Biochemist: This site on a bacterial DUF2442 domain-containing protein mixes greasy side chains with charged groups and exposed backbone. How does a binder cover the nonpolar surface while satisfying the polar groups it buries?

The target sequence is: MIKIIQAETIGQHQLRLVFSDGTQGTYDFGKIIARNTVLTQALNDPVFFNAHFIELGALCWKNGLEFSPTALHRELQDMGKLTETQKAA

The starting binder, a nanobody, is: QWQLVESGGGLVQAGGSLRLSCTASGFTFSDLSMGWYRQTAGNEREWVAFIFRSGRTFYADSVKGRFTISRDNAKNTVYLQMNSLKPEDTAVYYCAALDPSSIDQILYWGQGTPVTVSS

Modelled complex:
Amino acid sequence: MIKIIQAETIGQHQLRLVFSDGTQGTYDFGKIIARNTVLTQALNDPVFFNAHFIELGALCWKNGLEFSPTALHRELQDMGKLTETQKAA
Amino acid sequence: QWQLVESGGGLVQAGGSLRLSCTASGFTFSDLSMGWYRQTAGNEREWVAFIFRSGRTFYADSVKGRFTISRDNAKNTVYLQMNSLKPEDTAVYYCAALDPSSIDQILYWGQGTPVTVSS
């Protein structure tokens, strides 16, 4: 099972995600935020956006947003944005 | 095919308490994160409280210390215990469910239960 093990804010609406299979990628939440739903509009606040956390390997926010690690991994893979995590850089 | 049915709303005096319930059917309930939103006339729905599949809970600042969310997976039910109610808590309260398997972040909504807090 793929899980997210680390999420780090690196830009406006951008998180670097590290996965349990040794891969990583930067996910841009801009398209999701542009849907402007009751859930996603909260991410426009940078303080709220930065308050992400990981629960059971999923990326979460307090208002109930929860993103499957498999779904995020697949999206990054499909966009060609998934790379191997470098050890001891 | 799926249903979310809220109950427990009504009229209460300020300082009073209400307990809202939401029963889900047509879902694998233990796979859902569950929550409550509320809406006043002319405004968008606002987040009130959420309980994740793990049982971890979070609250909007305006209700912290007064409201408690809980779930009973055996009864497919989420609860909102509302204490020390204020007139500004007056709203239609909506049960919400999130299935995290999709990137789309689609919430499933109940029909709402009205809560009126009189002073």

Structural biologist: Every structure and outcome here is a model's prediction, untested by experiment. Numbering runs sequentially along each chain, with no antibody scheme. Each variant is built on the template, the best design so far, and compared with it.

Biochemist: What does F50R/S54T/I103L do?

Structural biologist: In the binder's CDR2 loop, Phe50 rests on target Asn63 and Gly64, and Ser54 hydrogen-bonds to target Glu55. In CDR3, Ile103 meets target Ile32, Phe67, Ala71, Leu72 and Glu75. Computed binding goes down. No reliable pose emerges, so the cause is unclear.

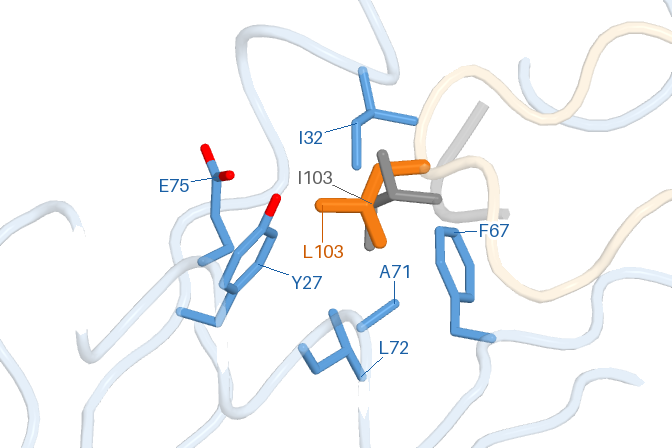
Binder swap I103L, old side chain gray and new orange, with target residues including Ile32, Phe67 and Leu72 in blue. The close-ups each come from a single predicted structure, whose polar contacts are dashed; a bond that most other predictions lack is treated as absent in the text.

Biochemist: And S33N/Q105A?

Structural biologist: Ser33 in CDR1 hydrogen-bonds to target Glu66. Gln105 in CDR3 bonds to that residue's backbone and lies against target Leu65 and Phe67. The pair is predicted to be helpful and becomes the template. Asn33 bonds to both Glu66 and the target's Gly64 backbone, while Ala105 makes little contact. The amide's extra reach may explain the gain, though neither swap is isolated.

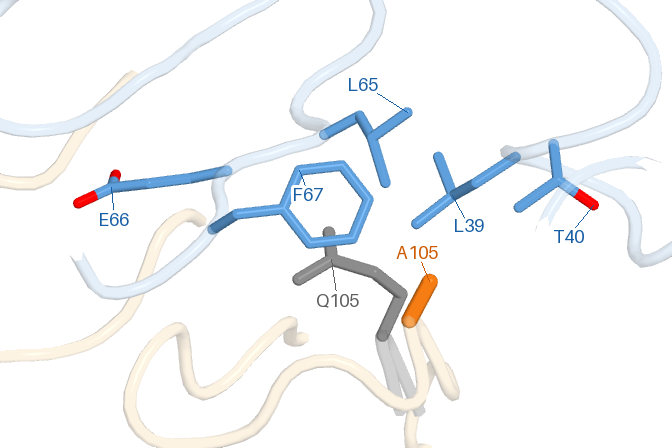
Binder swap Q105A with target Leu65, Glu66 and Phe67.

Biochemist: How about N33S/S102G/A105N?

Structural biologist: Binder Asn33 makes those two bonds, while Ser102 and Ala105 only graze the target. This variant comes out behind in the prediction. Asn105 reaches target Leu65, but Ser33 makes neither bond, suggesting that the asparagine at 33 matters.

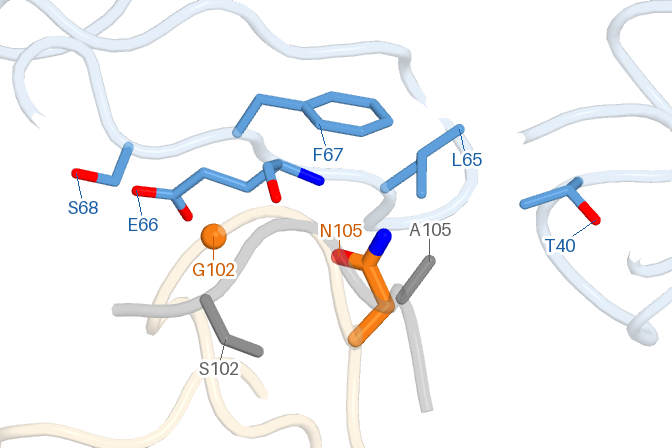
Binder swaps A105N/S102G with target Leu65, Glu66 and Ser68.

Biochemist: What happens with F52M/R56F/F58Y?

Structural biologist: All three CDR2 residues lean on target Phe53. Phe52 also covers target Cys60, Lys62 and Gly64, Arg56 forms a salt bridge with target Glu55, and Phe58 meets Lys62. Computed binding goes down sharply. There is no dependable pose, perhaps because an aromatic contact and a charge pair disappear together.

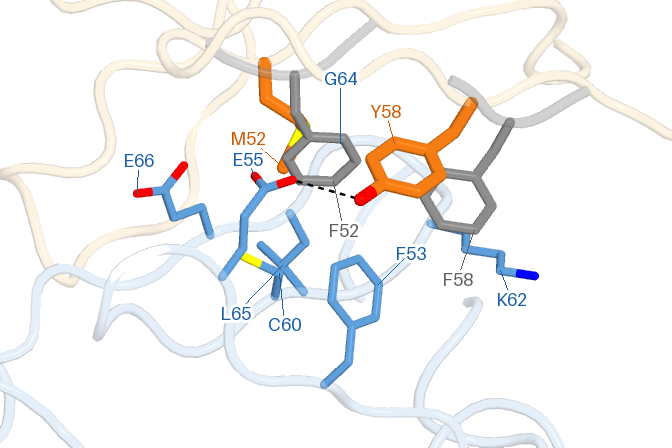
Binder swaps F52M/F58Y with target Phe53, Cys60 and Lys62.

Biochemist: And F52L/P100K/S102D?

Structural biologist: Binder Phe52 covers that same patch, and Ser102 skims target Glu66. Pro100 in CDR3 touches Glu66 and shares a backbone hydrogen bond with target Ser68. The set is predicted to be very harmful. Its placement is uncertain, but leucine may be a poor substitute for a broad, flat ring.

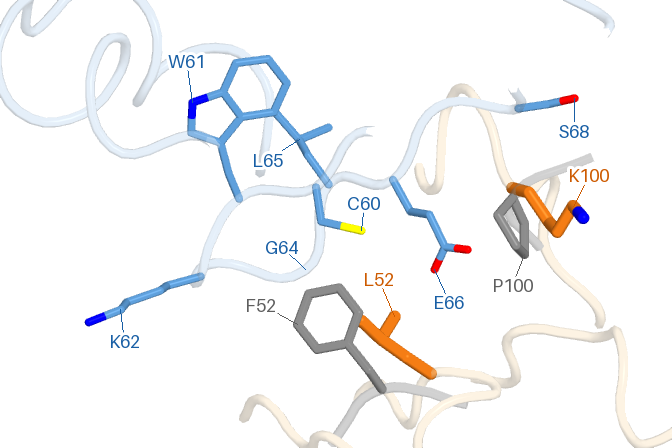
Binder swaps F52L/P100K with target Cys60, Glu66 and Ser68.

Biochemist: What about R56V/F58D/P100K?

Structural biologist: Binder Arg56 pairs with target Glu55, Phe58 meets target Phe53 and Lys62, and Pro100 bonds to target Ser68. These swaps are expected to hurt badly. No convincing complex forms. Removing a positive charge and adding a negative one plausibly suits the Glu55 region poorly.

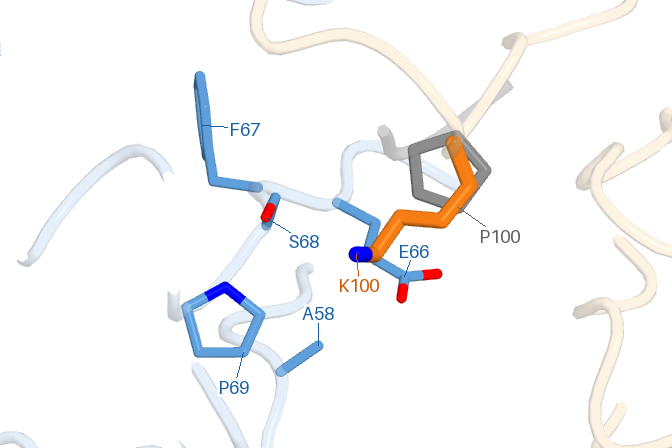
Binder swap P100K with target Glu66, Phe67 and Ser68.

Biochemist: And R53H/R56N/F58Q?

Structural biologist: Binder Arg53 and Arg56 form salt bridges with target Glu66 and Glu55 respectively, and Phe58 lies against target Phe53. The variant comes out far behind in the prediction. Its pose is unresolved, but shorter, largely neutral side chains probably cannot replace those charge pairs.

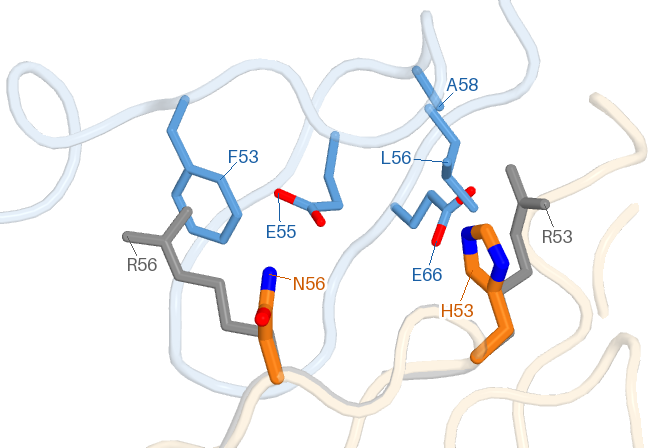
Binder swaps R53H/R56N, laid onto the template's pose, with target Glu55 and Glu66.

Biochemist: What does L98Y/P100G/I103L do?

Structural biologist: In CDR3, Leu98 touches target Leu39 and Leu65, Pro100 target Glu66 and Ser68, and Ile103 target Phe67, Ala71 and Leu72. Computed binding goes up, making this the template. Tyr98 keeps both leucine contacts, rests on Glu66 and hydrogen-bonds to its backbone. Gly100 retains the Ser68 bond, and Leu103 adds contact with target Glu75 and a backbone bond to target Arg35. Tyrosine seems suited to this mixed surface, and glycine may let the loop settle, but the credit cannot be divided.

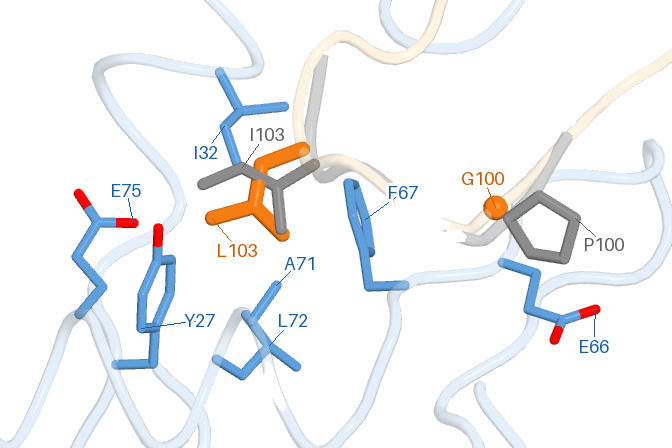
Binder swaps I103L/P100G with target Glu66, Phe67, Leu72 and Glu75.

Biochemist: How does R56H/G100R/D104P fare?

Structural biologist: Binder Arg56 pairs with target Glu55, while the backbones of Gly100 and Asp104 bond to target Ser68 and Arg35. The combination is predicted to be harmful. His56 hydrogen-bonds to Glu55, Arg100 pairs with target Glu66 and Pro104 meets target Phe67. However, those two backbone bonds vanish, as does binder Leu103's, which may outweigh the new contacts.

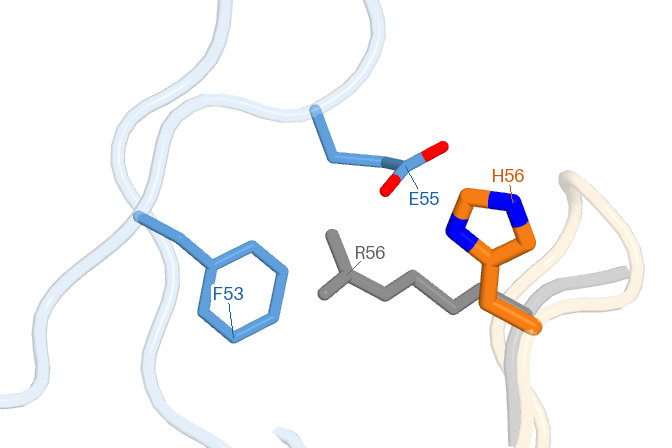
Binder swap R56H with target Phe53 and Glu55.

Biochemist: And N33D/F50Y?

Structural biologist: Binder Asn33 bonds to target Gly64 and Glu66, and Phe50 covers target Asn63 and Gly64. Computed binding goes down steeply, leaving no trustworthy pose. Aspartate may repel Glu66, or the added hydroxyl may lack room.

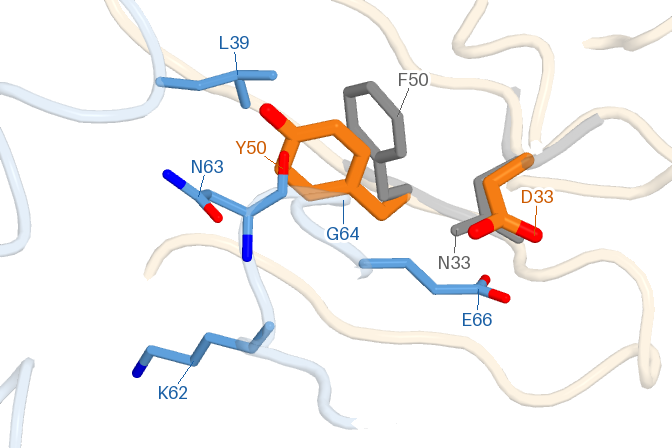
Binder swaps F50Y/N33D, laid onto the template's pose, with target Asn63, Gly64 and Glu66.

Biochemist: What about F50V/R53H/S101F?

Structural biologist: Binder Phe50 sits on target Asn63 and Gly64, Arg53 engages target Leu56 and Glu66, and Ser101 brushes target Ser68 and Ala71. This is expected to hurt greatly. The binder cannot be placed reliably, though the missing ring and charge are plausible causes.

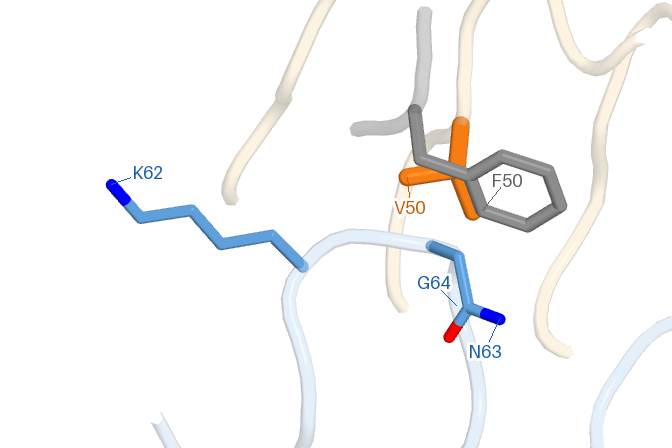
Binder swap F50V with target Lys62, Asn63 and Gly64.

Biochemist: And F52K/R53N/S101Y?

Structural biologist: Binder Phe52 covers the patch around target Cys60, Arg53 pairs with target Glu66, and Ser101 is peripheral. The prediction puts this variant far behind. No clear pose results. Lysine may be costly to bury where the ring sits, and asparagine cannot form a salt bridge.

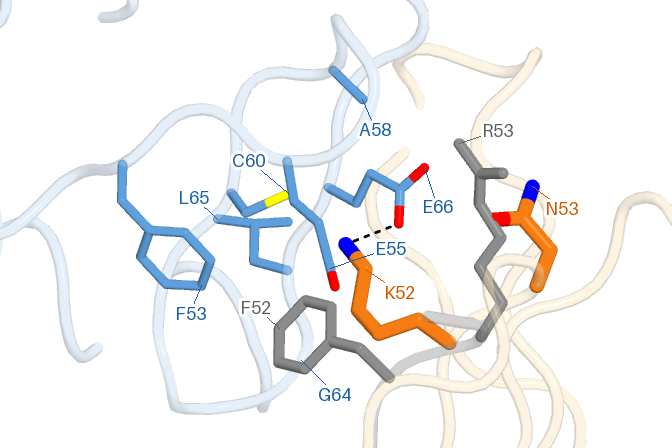
Binder swaps F52K/R53N with target Phe53, Cys60 and Glu66.

Biochemist: What happens with R53K/Y98K/A105Q?

Structural biologist: Binder Arg53 contacts target Leu56 and Glu66, Tyr98 spans target Leu39, Leu65 and Glu66, and Ala105's backbone bonds to target Thr37. The swaps are predicted to be strongly harmful. Lys53 keeps the salt bridge, and both Lys98 and Gln105 bond to Glu66's backbone. Yet Lys53 leaves Leu56 and Lys98 rests only on Leu39, so polar bonds apparently cannot make up for the altered packing.

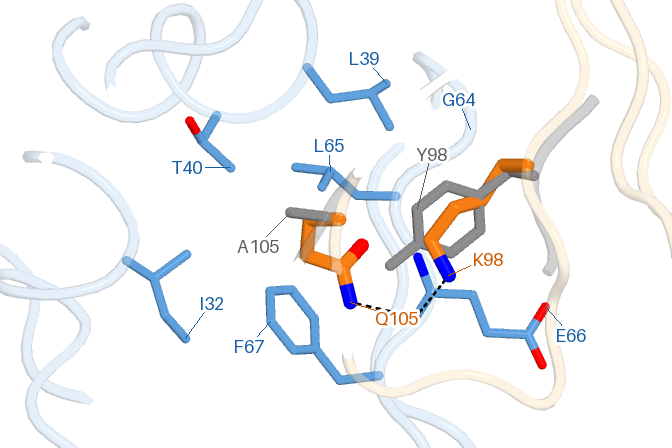
Binder swaps A105Q/Y98K with target Leu39, Leu65, Glu66 and Phe67.

Biochemist: And Y98F/G100L/L103Y?

Structural biologist: Binder Tyr98 and Gly100 bond to the target backbone at Glu66 and Ser68, while Leu103 nestles among target Phe67, Ala71, Leu72 and Glu75. Computed binding goes down. Phe98 and Leu100 still touch the target, but both bonds are gone, and Tyr103 merely grazes target Arg35. Its ring may be too bulky for leucine's place.

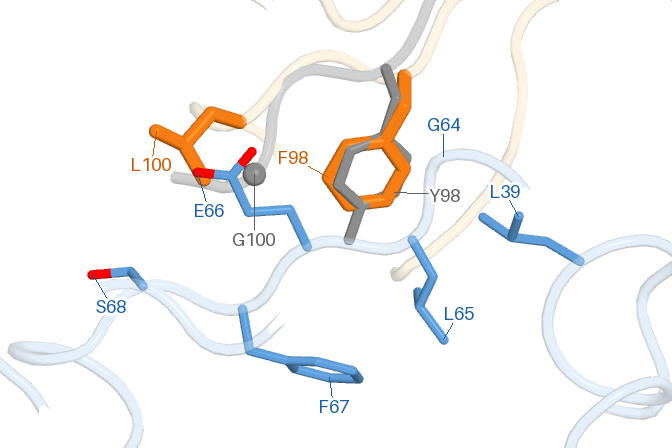
Binder swaps Y98F/G100L with target Leu65, Glu66 and Ser68.

Biochemist: How about M34L/S102D/D104S?

Structural biologist: Met34 in CDR1 has no steady target contact, Ser102 skims target Phe67, and Asp104's backbone bonds to target Arg35. This variant comes out ahead in the prediction and becomes the template. Ser104 keeps that bond, Leu34 and Asp102 make little or no contact, and binder Leu107 now reaches target Val38. These small changes don't clearly explain the gain.

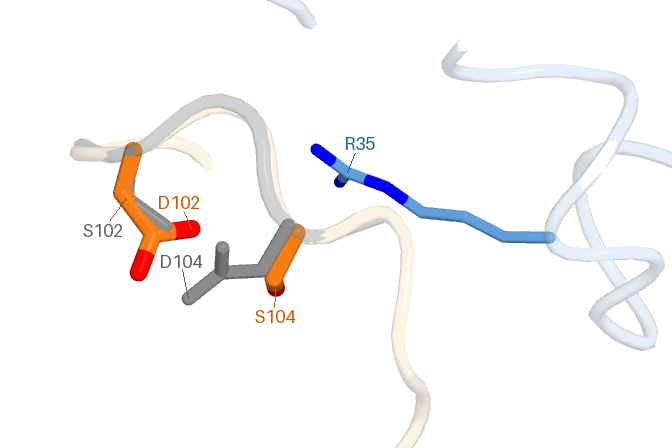
Binder swaps D104S/S102D with target Arg35.

Biochemist: What does F52N/G100S do?

Structural biologist: Binder Phe52 covers target Phe53, Cys60, Lys62 and Gly64, and Gly100 bonds to target Ser68. The pair is expected to hurt severely. Ser100 retains its bond, but Asn52 leaves the patch and binder Asn33 loses both hydrogen bonds. The ring may therefore help position its neighbours too.

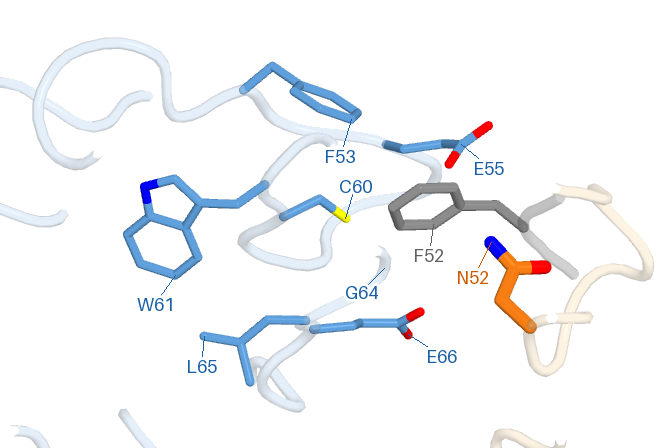
Binder swap F52N with target Phe53, Cys60 and Gly64.

Biochemist: And Y98V/D102R?

Structural biologist: Binder Tyr98 lies across target Leu39, Leu65 and Glu66, while Asp102 hardly engages. Computed binding goes far down. Val98 reaches only target Leu39 and Gly64, Arg102 brushes target Ser68, and binder Leu103 and Ala105 lose their backbone bonds. Valine may be too short to seat CDR3, though the charge reversal could contribute.

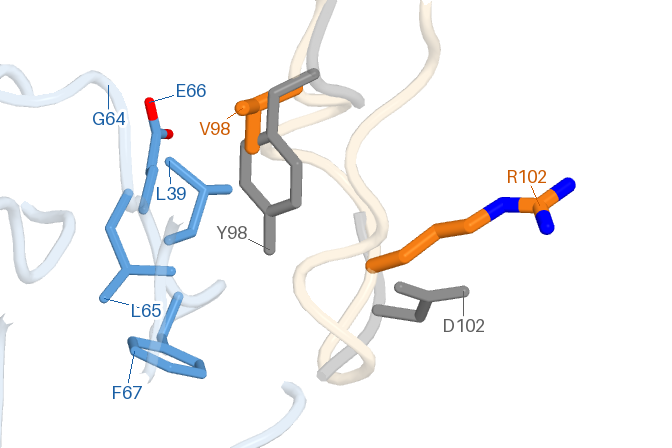
Binder swaps Y98V/D102R with target Leu39, Leu65 and Glu66.

Biochemist: What about F50Q/F52S/L107F?

Structural biologist: The binder's Phe50 and Phe52 converge on target Gly64, and Leu107 touches target Val38 and Leu39. The set is predicted to be very harmful. No credible pose appears, plausibly because two rings give way to smaller polar groups.

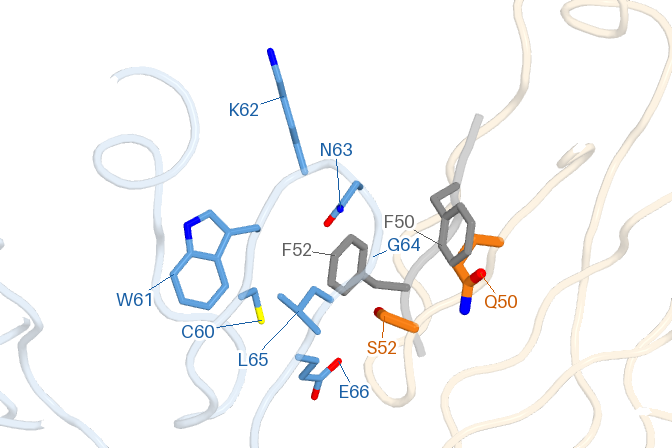
Binder swaps F52S/F50Q with target Cys60, Asn63 and Gly64.

Biochemist: And F52L/Y98F/D102T?

Structural biologist: Binder Phe52 covers the patch around target Cys60, Tyr98 bonds to target Glu66's backbone, and Asp102 sits at the margin. The variant comes out far behind in the prediction. Leu52 touches only target Phe53, Phe98 keeps its packing without the bond, and Thr102 stays marginal. The lost ring at 52 and hydroxyl at 98 are both plausible causes.

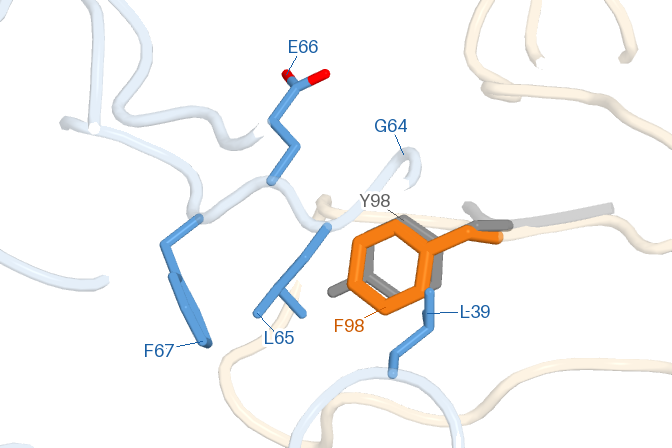
Binder swap Y98F with target Leu39, Leu65 and Glu66.

Biochemist: Which design is best overall?

Structural biologist: The template carrying S33N/M34L/L98Y/P100G/S102D/I103L/D104S/Q105A. It comes out far ahead of the start in the prediction, with a confidently modelled interface.

Its sequence is: QWQLVESGGGLVQAGGSLRLSCTASGFTFSDLNLGWYRQTAGNEREWVAFIFRSGRTFYADSVKGRFTISRDNAKNTVYLQMNSLKPEDTAVYYCAAYDGSDLSAILYWGQGTPVTVSS

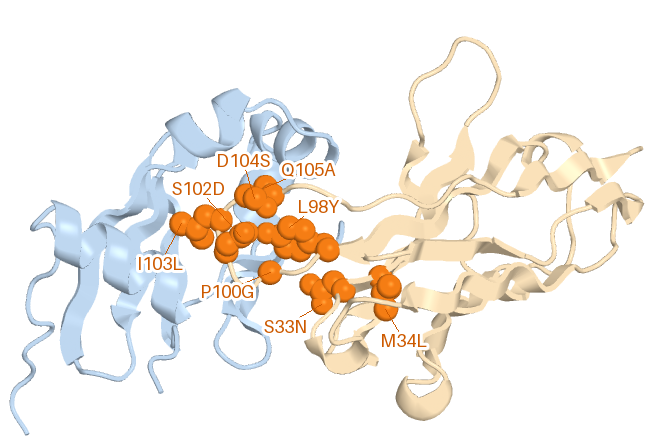
The whole final complex, target pale blue and binder pale orange, with side chains that differ from the start as orange spheres.

Biochemist: So what does this target want from a binder?

Structural biologist: The predictions favor phenylalanines at binder positions 50, 52 and 58, covering target Phe53 and the stretch from Cys60 to Gly64. They favor arginines at 53 and 56 opposite target Glu66 and Glu55, and a neutral asparagine at 33 linking target Gly64 and Glu66. Framework Tyr37, Trp47 and Trp109 add contact, but are never varied.

In CDR3, they favor tyrosine at 98, which both packs and bonds to the target backbone, and aliphatic side chains at 103 and 107 against the target's helices. Small residues at 100, 104 and 105 accompany backbone bonds to target Ser68, Arg35 and Thr37.

They disfavor stripping CDR2 of its rings or arginines, placing an acid at 33 or 58, and trading CDR3's backbone bonds for bulkier side chains. Because the swaps come in groups, each preference at a single position remains an inference.